# Fitting a nanobody to prefoldin subunit 4

The starting design was a 125-residue nanobody, modelled against a helix and the neighbouring strands of prefoldin subunit 4 from a flowering plant. All structures and binding changes here are computer predictions rather than measurements.

Target sequence: MQQGGGSESEVTWEDQQNINKFSRLNNRFHELEDEIRTAKETNDNLEDASNELILSDDDVIRFQIGEVFAHIPKEEVEGRLEQMKEENVEHLKKLEEEKDSIVAQMAELKKILYGKFKDSINLEDD

Starting nanobody: QVQLVESGGGLVQAGGSLRLSCAASGRTDSIRAMGWFRQAPGKEREFVAAIYLLLGITYYADSVKGRFTISRDNAKNTVYLQMNSLKPEDTAVYYCAAREYRGTGVGSRSEYDYWGQGTQVTVSS

Modelled complex:
Amino acid sequence: MQQGGGSESEVTWEDQQNINKFSRLNNRFHELEDEIRTAKETNDNLEDASNELILSDDDVIRFQIGEVFAHIPKEEVEGRLEQMKEENVEHLKKLEEEKDSIVAQMAELKKILYGKFKDSINLEDD
Amino acid sequence: QVQLVESGGGLVQAGGSLRLSCAASGRTDSIRAMGWFRQAPGKEREFVAAIYLLLGITYYADSVKGRFTISRDNAKNTVYLQMNSLKPEDTAVYYCAAREYRGTGVGSRSEYDYWGQGTQVTVSS
């Protein structure tokens, strides 16, 4: 077969590196989706706990930590929850930034690989 | 779907102790809080205690504070209710409940998505 769109092109070493990089980015993207979901759930749990403390009349809150219980003043619990929320928001921000970077890199690789291989390659998750 | 199975109920003399267990199975990764409710004959189901599973923060009804302790073992997907200094008025069917969605009001039964079959606790005078 001489020429014609859709003929299989030789896969160069550079093409292999781009395909491998896309695969690694795609795997990391899915890991990030899971990590982001977990971080959002943690944020929801922290918000729920903080709001429940507002409703509580108790001055001391009982925590289970491993096999033991701690009795911690309500104000100290509120402070600890606020610190955890701040740390989790910062963590989520970093995950979202990495996700945005990965999406941009994958989009660039799609342009390159679809441009060369057209219908011979499928880089979509569907 | 989550299934909850209580155990540990029984007959005990006033002043005695019992420990209830509730094992969760199924899709337990989305459960955010678990709790215990109880229902005496002719009365509405009432809140006893709850625990937020991630943070270990516990809440208690006033009638049981200082006497009951809720705890969890996340590795076993199990919560416990240690009941000390039992009184005849603690006699009831005790239900384990689990909450999947976010919100407040861990003492409100309408906030719980899953319920166990109940275990009878009878405290004789």

Numbering runs sequentially along each chain, without an antibody scheme. The binder's CDR2 loop paired its backbone with the target strand carrying Arg62 and Gln64, and rested several side chains on the helix. CDR3 lay along that helix's acidic face, formed by Asp44, Asp48 and Glu52, while CDR1 added one salt bridge.

## The acidic helix and the strand beside it

Swapping in R32I/T104A left predicted binding about level with the start. Binder residue 32 traded its salt bridge to target Asp44 for packing against Asn45 and Asp48, while Ala104 lost the threonine's contact with target Asn51. Binder Arg102 also lost its salt bridges, though Arg99 gained one to target Asp48, perhaps compensating. Neither edit was kept.

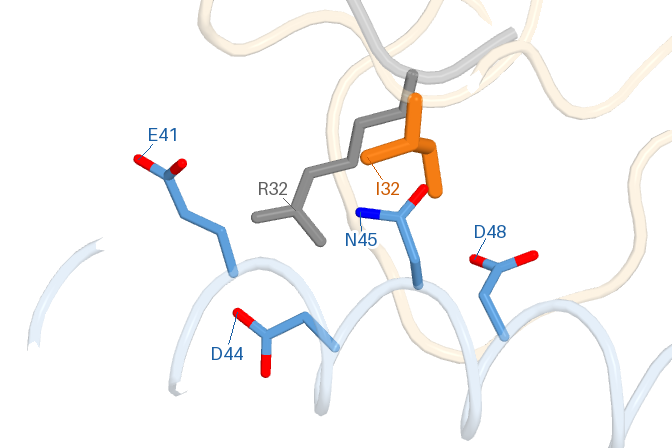
R32I, with the old side chain in gray, the new one in orange, and target Glu41, Asp44, Asn45 and Asp48 in blue. Here and below, any dashes link polar atoms that lie close in one sampled model; the text counts only contacts that most of the models share.

With R32K/T58L introduced instead, we saw tighter predicted binding. Binder Lys32 only grazed the helix, giving up the salt bridge. Leu58 kept the backbone pairing with target Arg62 and packed against Arg62, Phe63, Gln64 and Phe69. Covering this partly aromatic patch plausibly outweighed several lost hydrogen bonds, although neither edit was tested alone. This became the best design so far.

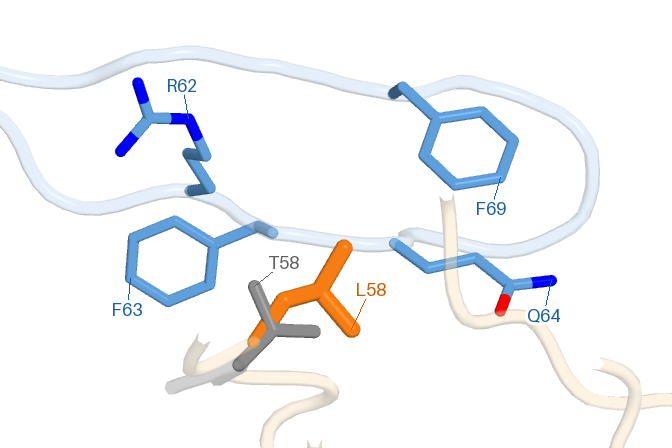
T58L beside target Arg62, Phe63, Gln64 and Phe69.

## Around the target's Asp48 and Glu52

For predicted binding, Y59R was detrimental. The arginine still lay against target Glu52 and added a salt bridge to it, but binder Gly103 lost its hydrogen bond to target Asp48, and binder Thr104 slipped off Glu52. The new charge pair may not have repaid the disturbance to CDR3.

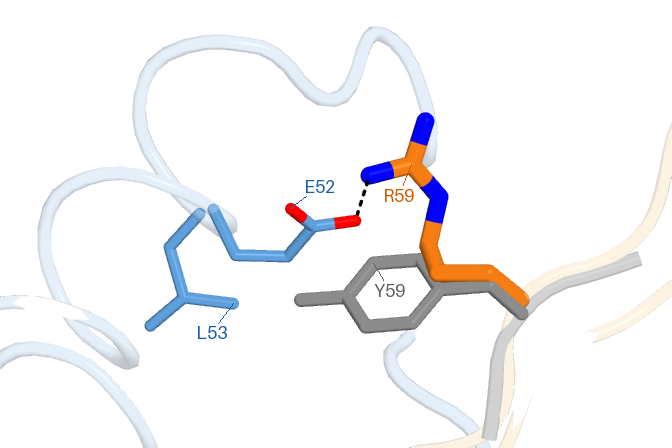
Y59R with target Glu52 and Leu53.

After R102K/V106T, the computed affinity was lower. Binder Arg102 had formed salt bridges with target Asp44, Glu47 and Asp48; lysine stayed close but formed none. Thr106 added a hydrogen bond to target Glu52. Arginine's broad tip can engage several carboxylates at once, so its loss seems the likelier cause.

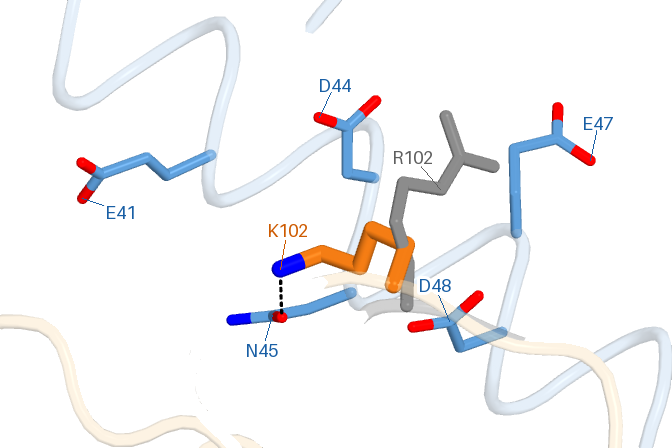
R102K among target Glu41, Asp44, Asn45, Glu47 and Asp48.

Once Y52N/G105Y was introduced, the nanobody became a far weaker binder in the prediction. Both original residues had hydrogen-bonded to target Glu52, and neither replacement did. Asn52 merely brushed target Ala49, while Tyr105 leaned on target Leu55. Either edit could have done the damage.

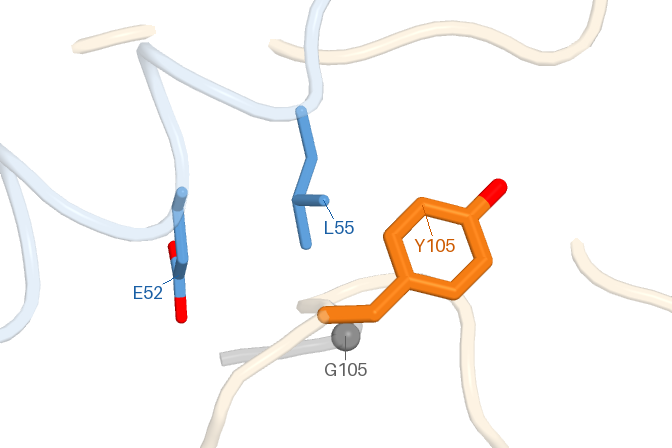
G105Y near target Glu52 and Leu55.

## CDR2 between helix and strand

When L54N was introduced, the modelled complex was weaker. Leucine had rested on target Thr42 and Asn45, whereas asparagine scarcely reached Asn45, and binder Tyr52 also let go of target Glu52. Despite its polar neighbours, position 54 seemed to need nonpolar bulk.

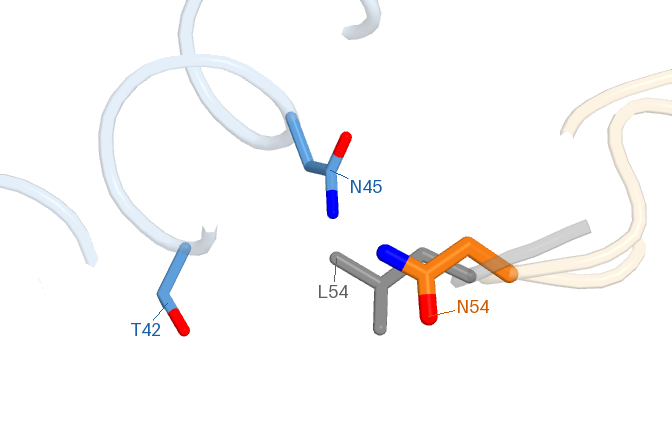
L54N next to target Thr42 and Asn45.

Swapping in L55F/I57N gave a much weaker predicted binder. The binder's Leu55 had touched target Leu46, and its Ile57 target Phe63. The variant could not be placed reliably, so its contacts are unknown. Crowding at 55 or a polar amide in an oily spot at 57 might be responsible.

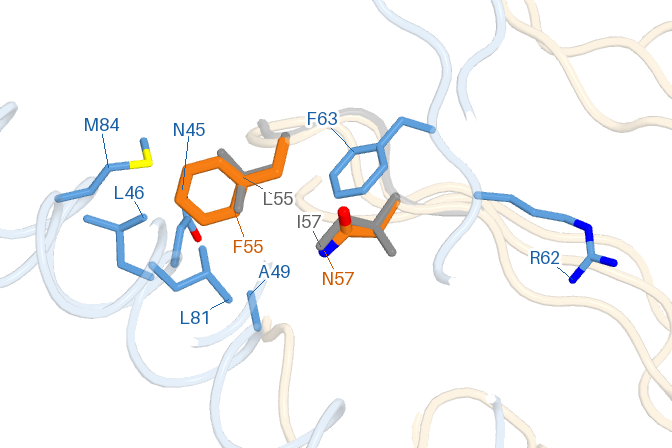
L55F/I57N laid onto the earlier design's pose, near target Leu46, Ala49, Phe63, Leu81 and Met84.

With L54F introduced, we saw tighter computed binding. The ring kept leucine's contacts with target Thr42 and Asn45 and also reached Leu46, which binder Leu55 released. Binder Lys32 and Tyr52 both gained hydrogen bonds to target Asn45, the tyrosine leaving Glu52. A larger nonpolar surface apparently suited this stretch of helix, and the edit joined R32K/T58L in the best design so far.

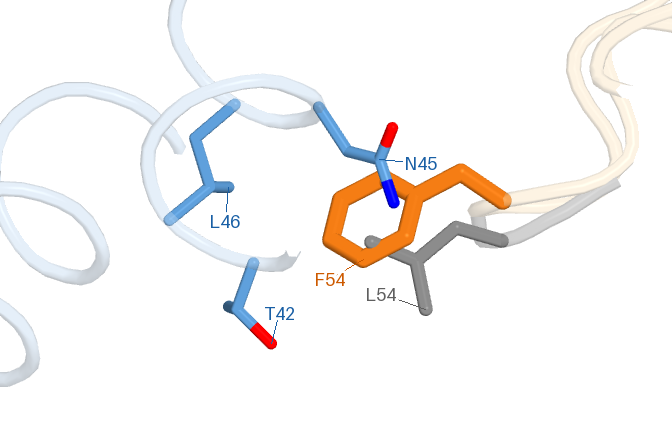
L54F alongside target Thr42, Asn45 and Leu46.

For modelled binding, I57D/T104L was severely detrimental. Binder Ile57 had sat against target Phe63, and Thr104 against target Asn51 and Glu52, but no dependable arrangement emerged for their replacements. Burying a carboxylate beside phenylalanine is generally costly, although the leucine may have contributed too.

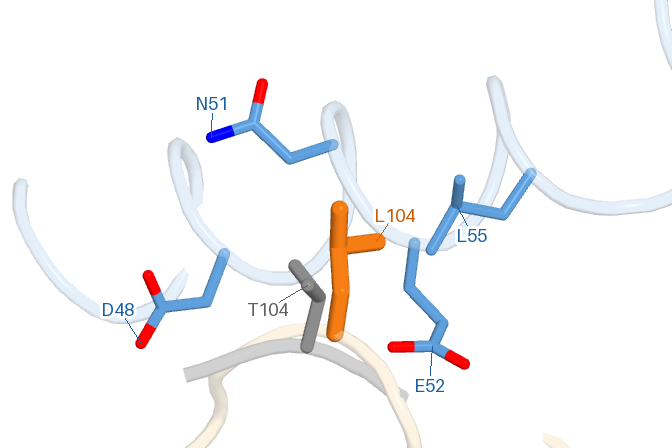
T104L overlaid on the earlier design's pose, with target Asp48, Asn51, Glu52 and Leu55.

After L58F/G105R, the expected affinity was far lower. The binder's position became uncertain, leaving no new contacts to interpret. Its Leu58 had nestled against the target's strands, where a rigid ring might not fit, while its Gly105 had bonded through the backbone to target Glu52.

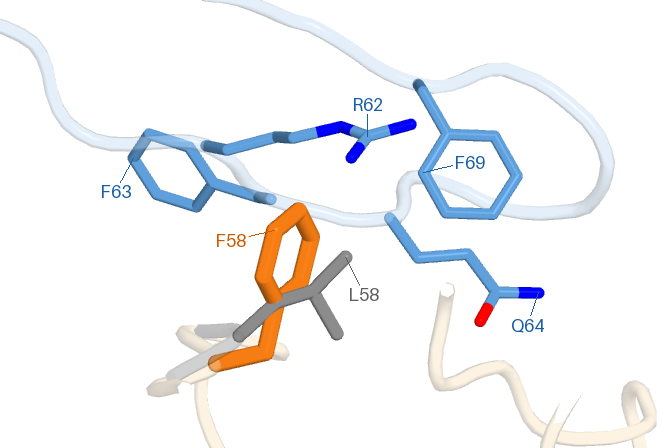
L58F with target Arg62, Phe63, Gln64 and Phe69.

## Side chains facing the helix

Once Y52R/E111K was introduced, the nanobody became a tighter predicted binder. Tyr52 had touched target Ala49 and hydrogen-bonded to the Asn45 backbone. Arg52 instead lay along target Asp48 and Ala49 and formed a salt bridge with Glu52, while binder Leu55 gained contact with target Met84. Binder residue 111 made no lasting contact before or after, so arginine probably mattered more, though a longer-range charge effect is possible. Both edits entered the best design so far.

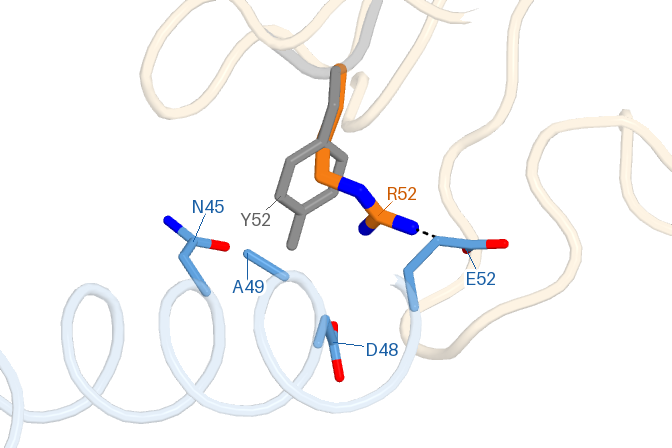
Y52R facing target Asn45, Asp48, Ala49 and Glu52.

When L55Y/L58Y was introduced, the computed complex was much weaker. The two binder leucines had covered target Met84 and the patch around Phe63, respectively. Tyrosines may have been too large or too polar there, but the model gave no trustworthy structure to check this against.

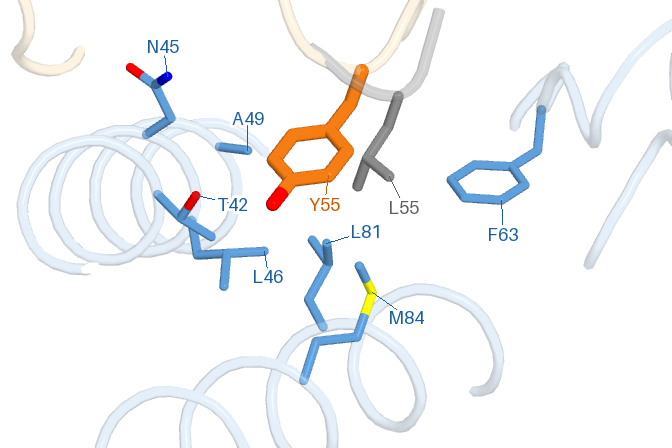
L55Y amid target residues including Leu46, Ala49, Phe63, Leu81 and Met84.

Swapping in R102N made a weaker binder in the model. Salt bridges to target Asp44 and Asp48 gave way to a hydrogen bond with Asn45, and binder Lys32 lost its own bond to that residue. Together with the earlier lysine, this suggested that both arginine's charge and its shape mattered.

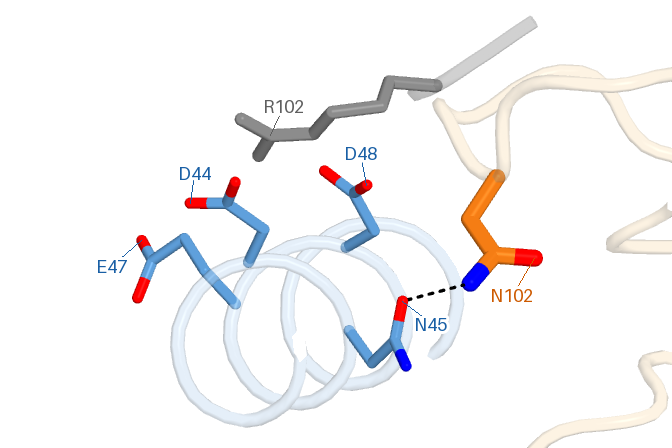
R102N beside target Asp44, Asn45, Glu47 and Asp48.

With G105R introduced alone, we saw roughly steady predicted binding. The backbone hydrogen bond to target Glu52 survived, and the side chain added no contact, so the edit was not kept. Its harmlessness here pointed to L58F as the trouble in L58F/G105R, although that design lacked Y52R/E111K.

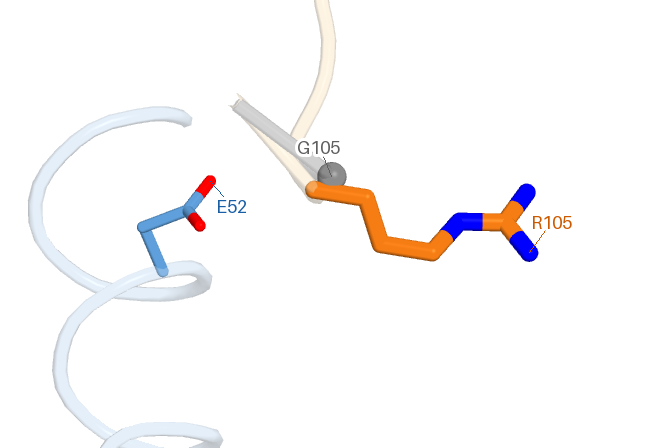
G105R near target Glu52.

## The strand patch and the CDR3 edge

For computed binding, L58D/T104Y was strongly detrimental. The binder's new Asp58 kept the backbone pairing and formed a salt bridge with target Arg62, but abandoned Phe63, Gln64 and Phe69. Tyr104 hydrogen-bonded to target Asn51 while losing Glu52. The new polar bonds apparently could not replace the lost packing, and either edit could have been responsible.

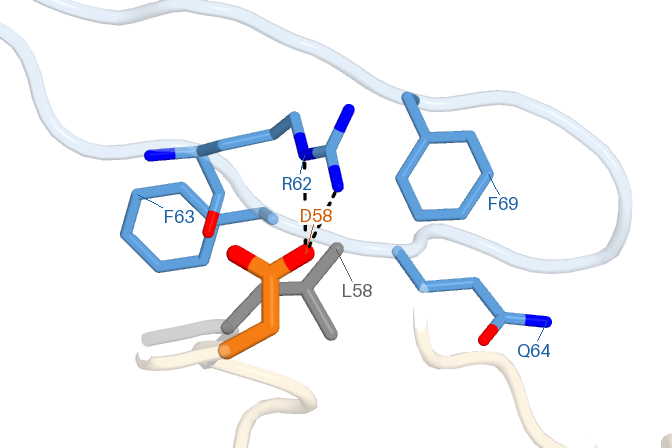
L58D against target Arg62, Phe63, Gln64 and Phe69.

After F54L/L58T, which restored two starting residues, the predicted affinity was much lower. Binder Leu54 touched only target Asn45, losing Thr42 and Leu46. Thr58 held the target's Arg62 backbone but lacked leucine's packing. This supported the idea that nonpolar coverage at these positions underlay the earlier gains.

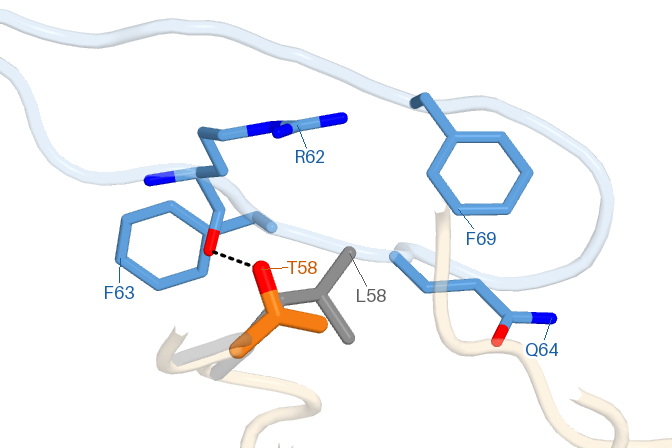
L58T by target Arg62, Phe63, Gln64 and Phe69.

Once L55I/I57Y was introduced, the nanobody became a far weaker binder in the model. Its Ile55 touched target Ala49 instead of Met84. Tyr57 kept target Phe63 and added Ala49, Glu52 and Ile61, but binder Arg52 lost its packing on target Asp48 and Ala49. The newcomers may have displaced a more useful neighbour.

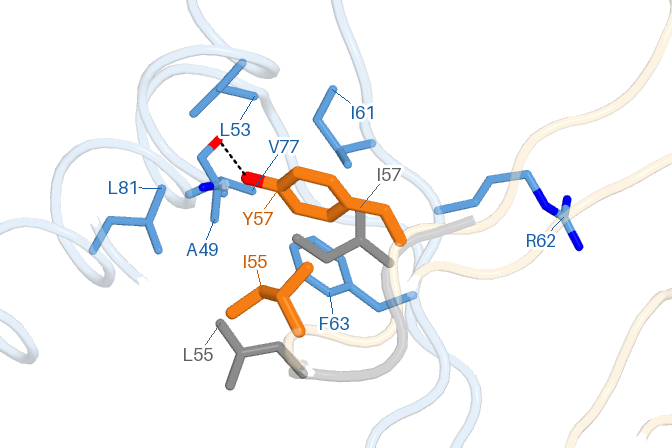
L55I/I57Y among target residues including Ala49, Leu53, Ile61, Phe63 and Leu81.

When T104F was introduced, the predicted complex was far weaker. Phenylalanine touched the same target residues as threonine, Asn51, Glu52 and Leu55, so its own contacts did not explain the drop. Elsewhere, binder Lys32 and Arg52 lost helix contacts, as in the design containing T104Y, hinting that a ring here shifted the binder's seating.

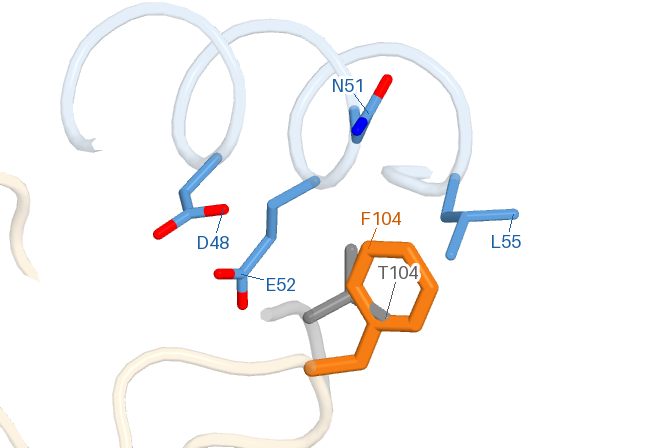
T104F with target Asp48, Asn51, Glu52 and Leu55.

## The whole interface

The best design overall carried R32K/Y52R/L54F/T58L/E111K. It was predicted to bind far better than the start, with a confidently modelled interface.

Final nanobody: QVQLVESGGGLVQAGGSLRLSCAASGRTDSIKAMGWFRQAPGKEREFVAAIRLFLGILYYADSVKGRFTISRDNAKNTVYLQMNSLKPEDTAVYYCAAREYRGTGVGSRSKYDYWGQGTQVTVSS

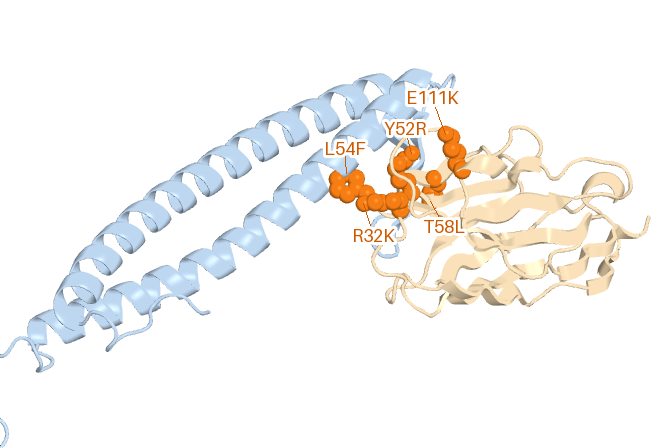
The final complex, with the target in pale blue, the binder in pale orange and side chains that differ from the start as orange spheres.

Against this target, the predictions favor a CDR2 that pairs its backbone with the target strand and surrounds that pairing with well-fitted nonpolar side chains. On the binder, that means phenylalanine at 54 against the helix, leucine at 58 over target Phe63 and Phe69, and probably the original Leu55 and Ile57, which were only ever changed in paired edits.

Along the acidic helix, they favor arginine at binder positions 52 and 102, a small residue such as threonine at 104, and a CDR3 backbone free to hydrogen-bond with target Asp48 and Glu52. Positive charge needs the right placement, since arginine added nothing at binder position 105 and did worse than tyrosine at 59. The predictions argue against polar replacements in the binder's nonpolar cluster, aromatic rings at 104 and probably 58, and new contacts that come at the expense of established ones.